The target was cysteine dioxygenase from Betaproteobacteria, with this sequence: MCLALETNNLTALTRAIDAAMALPPDRLPGAVQHALQASFADGNWLTPAQRQPDPQRYARHVLQADAQGRYTVVALVWQAGQFSPVHSHHTWCALTVVQGELQEHYYACDRQSLRATPLHWQPRAVGAGSSGTDGLDQVHRLGNAGAEMAISVHVYGVEAARVATGVNRVLALAS

The starting design was an 81-residue minibinder: DDDDRRVIVADEIIRNSKGEEYDLAVVYFVDDDGDRWLVVFLERINEDDFYFFLVLEVDDDYDLDDVKAEIQELINLKFRN

A model of the two together, with the target as the first chain:
Amino acid sequence: MCLALETNNLTALTRAIDAAMALPPDRLPGAVQHALQASFADGNWLTPAQRQPDPQRYARHVLQADAQGRYTVVALVWQAGQFSPVHSHHTWCALTVVQGELQEHYYACDRQSLRATPLHWQPRAVGAGSSGTDGLDQVHRLGNAGAEMAISVHVYGVEAARVATGVNRVLALAS
Amino acid sequence: DDDDRRVIVADEIIRNSKGEEYDLAVVYFVDDDGDRWLVVFLERINEDDFYFFLVLEVDDDYDLDDVKAEIQELINLKFRN
Repeated sequence: MCLALETNNLTALTRAIDAAMALPPDRLPGAVQHALQASFADGNWLTPAQRQPDPQRYARHVLQADAQGRYTVVALVWQAGQFSPVHSHHTWCALTVVQGELQEHYYACDRQSLRATPLHWQPRAVGAGSSGTDGLDQVHRLGNAGAEMAISVHVYGVEAARVATGVNRVLALAS
Repeated sequence: DDDDRRVIVADEIIRNSKGEEYDLAVVYFVDDDGDRWLVVFLERINEDDFYFFLVLEVDDDYDLDDVKAEIQELINLKFRN
């Protein structure tokens, strides 16, 4: 039963993320993941501009930057065959899939060599979510192995200026 | 500065009729327009397959015990055999 009258827009999503910032750090990423999943549960409310792909790589569209720099909400648009690098994060993060399907691949990191070894992967269909903290225990790669465009919405625990350069720590695969 | 018009009004473990445990957090806040909200974060402990999230507009004399009772009924109904 949903008494949440205004969950399916940016203002309502931002309200929920702002509330989550009061939670203890170990609960924060999961709470933000759940807020994302709830916000898009009844459909993809992104604007056409926020859904525009980039033929060279997955596209990033900043939806909201927190005025205090605590987090940034970003839409990522994945054309067929577009994948992130294998990476970990320098901050907490959360995501949900709002269109299409992604694959999330998980890796172990050897802390001496800083090389990643594949563990497993799973599909992420519309409504699926994921969250995590910073550190080398959470290494993954997201991407679109399908034929149709996919879109995910992410929240990163950094200010907007750092989204492109300050979130991902790229790792090499073990050979 | 009162950084946050946000206050945690509940932060507790609750249990359904089968004894399964959930982390419940309820945050009260007032938005920029002066509207009042409860935001409910509920997830099952040690299980990643169940969560529940609500945003409720409230007035200044809302009854937190009524909100908790609705949540309790929800987790009992969801896991009836």

The site was an alanine-rich helical surface of the target, bordered by Arg15, Arg27 and His34. The binder lay across it with a β-sheet, placing Val27, Phe29, Val39 and Phe41 around target Ala19, Trp37 against target Arg15, and Glu43 and Tyr51 against target His34. Its fourth strand paired with the target's N-terminal strand. Every structure and binding outcome described here was computed, and none was measured.

The first variant had serine in place of Asp1 and isoleucine in place of Asp2, and its predicted binding was stronger. Neither loop position held a steady contact before or after. The binder shifted, however, and its Arg5 took over from Arg6 a hydrogen bond to the backbone of target Asp18. Any benefit was probably indirect. Both edits were carried forward in the running best.

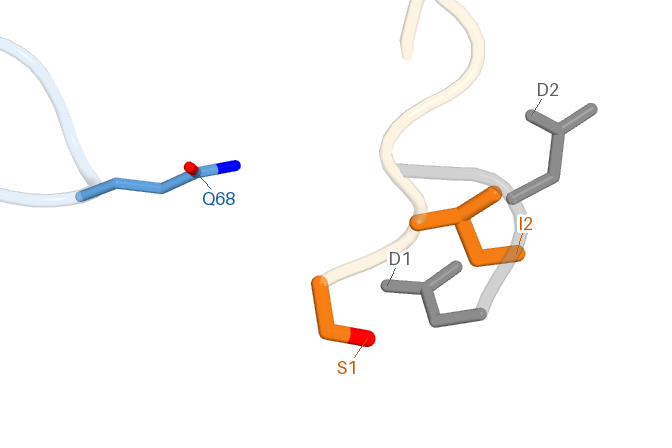
Serine in place of Asp1 and isoleucine in place of Asp2, with old side chains in gray, new ones in orange and target Gln68 in blue. The close-ups each come from a single predicted structure, whose polar contacts are dashed; only those that persist from model to model count as bonds in the text.

With valine in place of Phe53 and tryptophan in place of Glu57, both on the fourth strand, computed binding went up. Phe53 had spread across target Thr7, Ala16, Ala35, Ala38 and Ser39, whereas valine sat compactly on His34, Ala35 and Ala38. Glu57 had only grazed target Cys2, but tryptophan lay against target Ala4 and formed a backbone hydrogen bond with it. Either a better fit or added nonpolar contact could have helped. This variant became the running best.

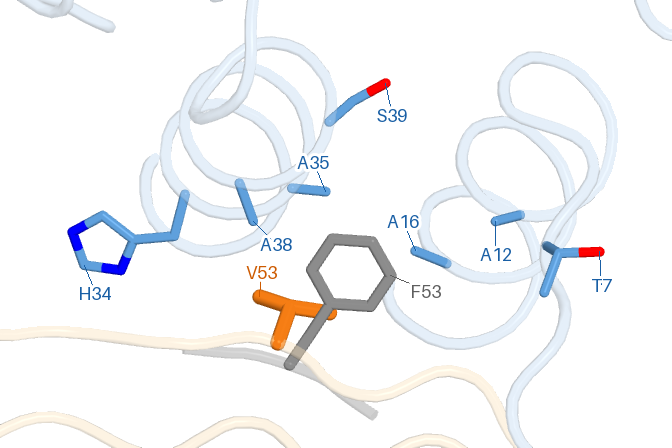
Valine in place of Phe53, with target Thr7, Ala16, His34, Ala35, Ala38 and Ser39.

Leucine in place of Glu43, with glutamate in place of Trp57, gave a much poorer predicted binder. On the third strand, Glu43 had touched and hydrogen-bonded to target His34, while leucine merely brushed target Arg27. Glu57 kept the backbone bond to target Ala4 but lost the packing there. The cost could not be divided between the edits.

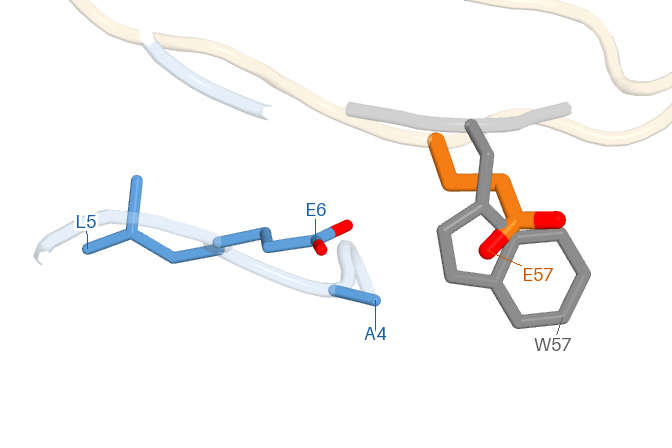
Glutamate in place of Trp57, with target Ala4, Leu5 and Glu6.

Methionine in place of Phe41 and leucine in place of Trp57 left predicted binding about the same. From the third strand, Phe41 had covered target Ala19, Ala20, Leu23 and Ala31, and methionine still reached Ala19 and Leu23. Leu57 preserved the backbone bond to target Ala4. Sizable nonpolar side chains could apparently stand in for both rings, but the running best was retained.

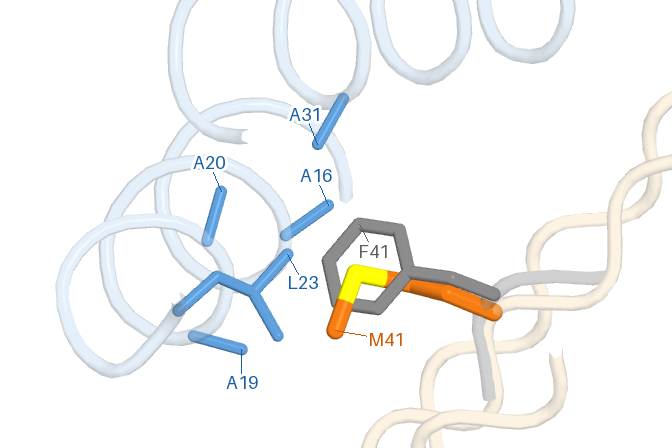
Methionine in place of Phe41, with target Ala16, Ala19, Ala20, Leu23 and Ala31.

The variant with alanine in place of Val27 and tyrosine in place of Val55 was far less likely to bind, by the model. Val27, on the second strand, had rested on target Ala19. Val55, on the fourth, had met target Ala12 and Ala16 while its backbone bonded to target Glu6. The variant could not be placed reliably, so a gap left by alanine and crowding by tyrosine were only possible explanations.

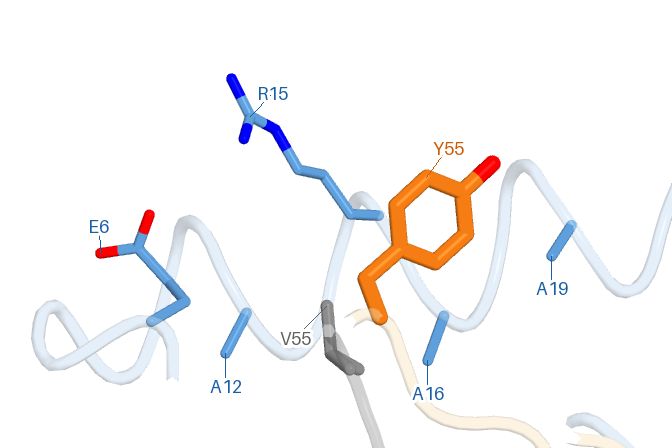
Tyrosine in place of Val55, with target Glu6, Ala12, Arg15, Ala16 and Ala19.

For valine in place of Ala25 and phenylalanine in place of Asp61, the predicted effect was neutral. Position 25, on the second strand, stayed at the fringe of target Leu23 and Arg27. Loop residue Asp61 had skimmed target Met1, and phenylalanine found no lasting partner. The added hydrophobic surface seemed to go unused, and neither edit was kept.

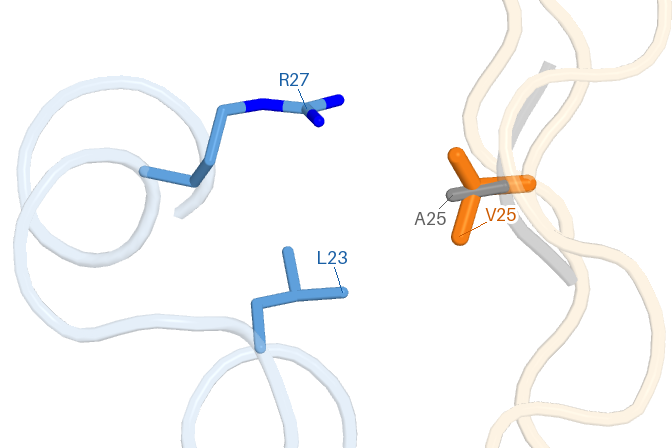
Valine in place of Ala25, with target Leu23 and Arg27.

Lysine in place of Trp37 and tyrosine in place of Val39, both on the third strand, sent computed binding sharply down. Trp37 had lain against target Glu6, Thr11 and Arg15, whereas lysine brought a positive charge close to that arginine. Tyr39 kept the valine's contacts with target Ala16 and Ala19 and added Arg15, but binder Val55 lost its backbone bond to target Glu6. Repulsion, lost packing and excess bulk may all have contributed.

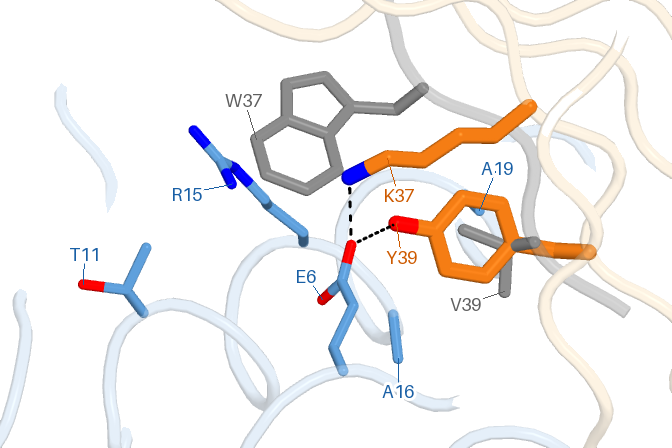
Lysine in place of Trp37 and tyrosine in place of Val39, with target Glu6, Thr11, Arg15, Ala16 and Ala19.

With glutamine in place of Phe41 and asparagine in place of Asp63, predicted binding was much weaker. No dependable arrangement of the complex emerged. Asp63, in a loop, had scarcely reached target Met1, so position 41 was the likelier cause. A polar amide would be a poor match for the alanines and leucine that the phenyl ring had covered.

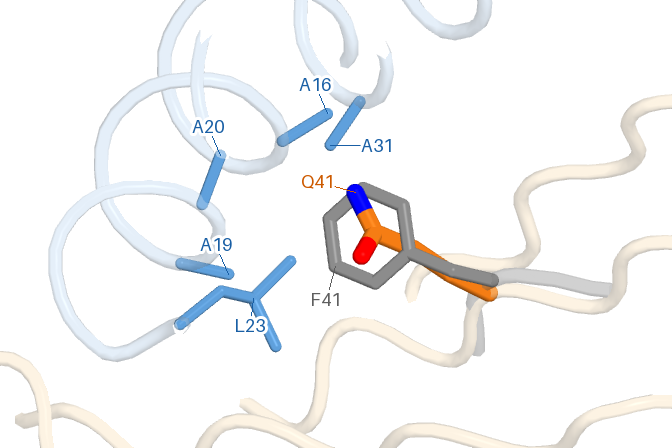
Glutamine in place of Phe41, overlaid on the running best's pose, with target Ala19, Ala20, Leu23 and Ala31.

Serine in place of both Phe41 and Val53 had a strongly negative predicted effect. The model settled on no trustworthy placement. The old side chains had together covered the target from Ala19 and Leu23 across to Ala35 and Ala38, and small polar serines presumably buried too little of that surface.

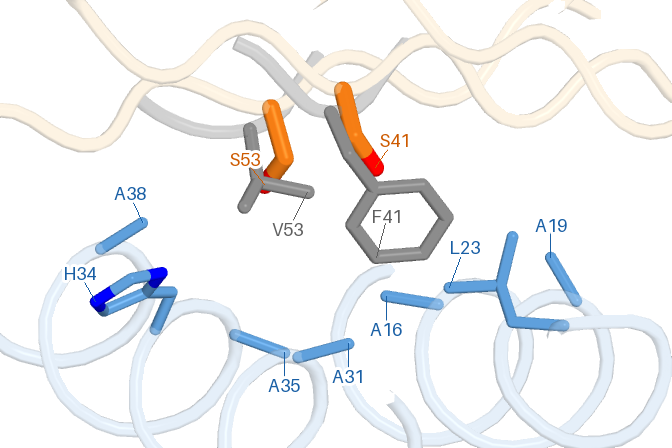
Serine in place of Phe41 and Val53, overlaid on the running best's pose, with target Ala19, Leu23, Ala31, His34, Ala35 and Ala38.

Isoleucine in place of Phe41, with glutamine in place of Tyr51, made the design far less likely to bind, by the model. Its position on the target was too uncertain to assign new contacts. The edits removed the ring over target Ala19 and Leu23, along with the fourth-strand ring against target His34 and Gln37. Branched isoleucine may have fitted less well than flexible methionine, or the loss at position 51 may have been enough.

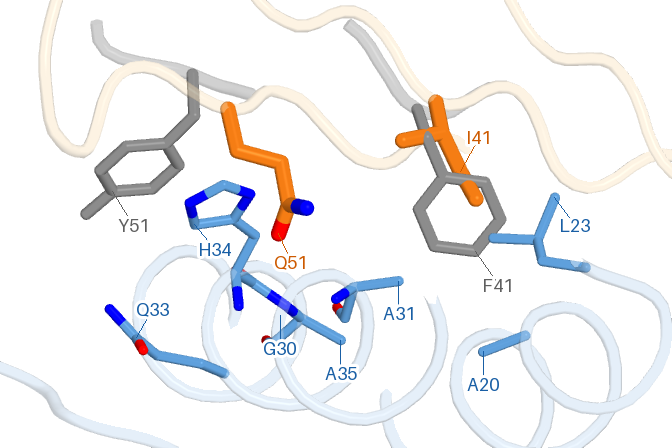
Isoleucine in place of Phe41 and glutamine in place of Tyr51, overlaid on the running best's pose, with target Ala20, Leu23, Ala31 and His34.

A variant with leucine in place of Glu43 and threonine in place of Tyr51 was a poorer predicted binder. Both new side chains touched target His34, but the hydrogen bond to it was gone, as was the contact with target Gln37. A new salt bridge from binder Asp23 to target Arg27 evidently did not compensate. The drop was smaller than when Leu43 came with Glu57, suggesting that glutamate shared responsibility for that earlier loss.

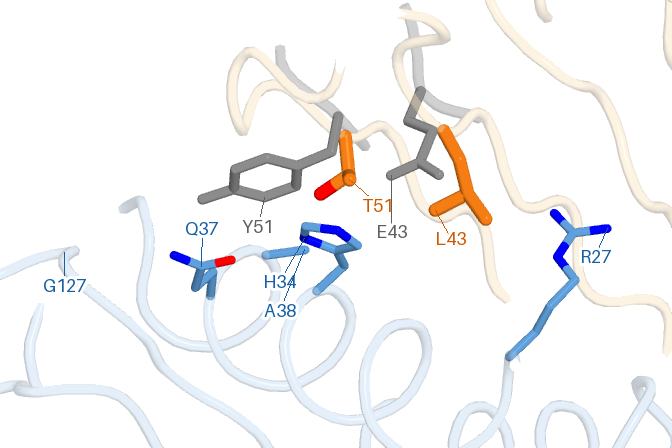
Leucine in place of Glu43 and threonine in place of Tyr51, with target Arg27, His34, Gln37 and Ala38.

With leucine in place of Phe29 and proline in place of Val55, computed binding went down. On the second strand, Leu29 still met target Arg15 and Ala19 but no longer Asp18. Pro55 gave up the contacts with target Ala12 and Ala16 and the backbone bond to Glu6, and only grazed target Leu3. Proline has no amide hydrogen and restricts the backbone, which probably disturbed the strand pairing.

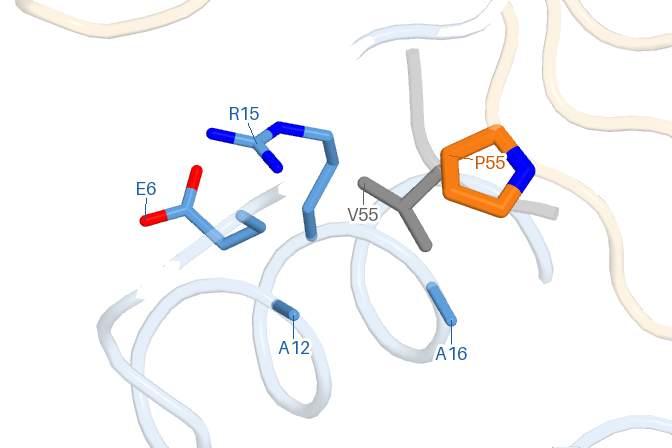
Proline in place of Val55, with target Glu6, Ala12, Arg15 and Ala16.

Proline in place of Asp31 and leucine in place of Tyr51 made predicted binding far weaker. Position 31 remained in marginal contact with target Arg15. Leu51 failed to hold target His34 or Gln37, and binder Glu43 lost its hydrogen bond to that histidine. The result was consistent with a preference for a ring at position 51, although proline could also have distorted the second strand.

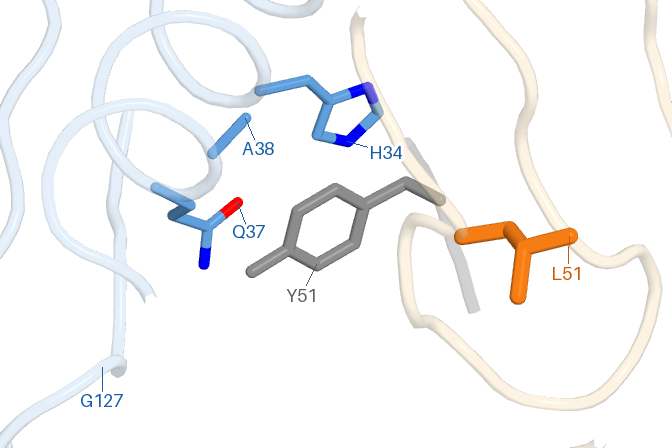
Leucine in place of Tyr51, with target His34, Gln37, Ala38 and Gly127.

For asparagine in place of Arg6 and phenylalanine in place of Val55, the predicted effect was large and negative. In its loop, Asn6 kept the contact with target Ala22, removed a positive charge near target Arg70 and bonded to the backbone of target Asp18. Phe55 touched more of the target than valine had, but its backbone bond moved from target Glu6 to Ala4. Meanwhile binder Trp37 lost target Glu6 and Thr11, and binder Val39 lost target Ala16. The ring may have won its contacts by displacing its neighbors.

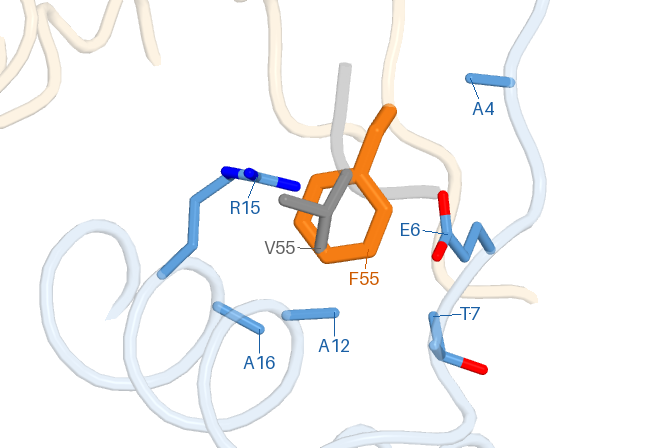
Phenylalanine in place of Val55, with target Ala4, Glu6, Thr7, Ala12, Arg15 and Ala16.

Alanine in place of Arg6 and phenylalanine in place of Tyr51 produced a better predicted binder. Ala6 had little contact with target Ala22 but removed the like charge beside target Arg70. Phe51 kept the ring against target His34 and Gln37, and the gain came even though binder Glu43 lost its hydrogen bond to the histidine. Reduced repulsion or the absence of a hydroxyl to desolvate could have been responsible. Both edits were kept.

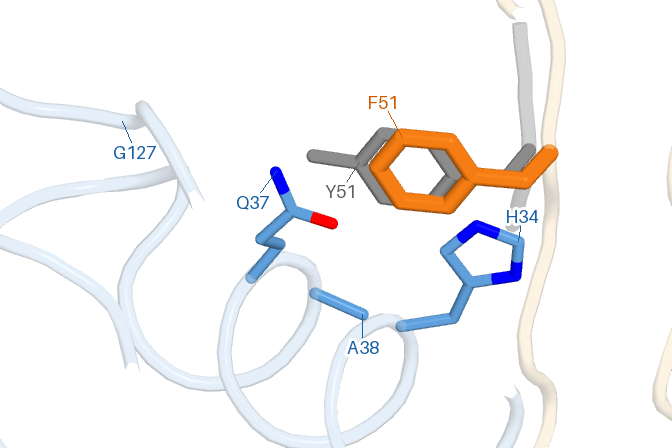
Phenylalanine in place of Tyr51, with target His34, Gln37, Ala38 and Gly127.

That variant was the best overall, carrying Ser1, Ile2, Ala6, Phe51, Val53 and Trp57. Its interface was modelled with confidence, and its predicted binding was far stronger than that of the starting design. Its sequence was: SIDDRAVIVADEIIRNSKGEEYDLAVVYFVDDDGDRWLVVFLERINEDDFFFVLVLWVDDDYDLDDVKAEIQELINLKFRN

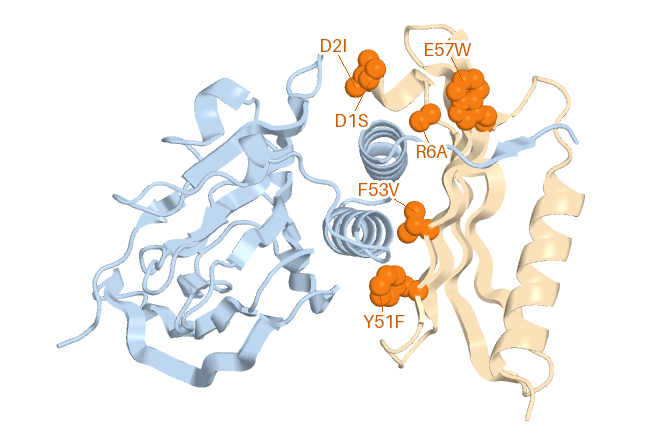
The final complex, with the target in pale blue, the binder in pale orange and side chains that differ from the start as orange spheres.

The predictions favored a largely nonpolar sheet face sized to the target's alanine-rich helices. Binder position 41 suited phenylalanine over target Ala19, Ala20, Leu23 and Ala31, with methionine tolerated, while compact valines at 27, 39, 53 and 55 met the surrounding alanines. Aromatic rings served at the borders, with binder Phe29 and Trp37 against target Arg15 and binder Phe51 against target His34 and Gln37. Binder Glu43 also rested on that histidine, and binder Asp11 and Asp31 formed salt bridges with target Arg27 and Arg15, respectively. Along the paired strands, the model favored a backbone bond to target Ala4, with tryptophan or leucine at binder position 57.

Because edits came in pairs, each single-position preference remained an inference. On that basis, the predictions argued against polar residues at binder position 41, loss of the ring at 51, bulky rings at 39 or 55, proline in the contacting strands, and positive charge beside target Arg15 or Arg70.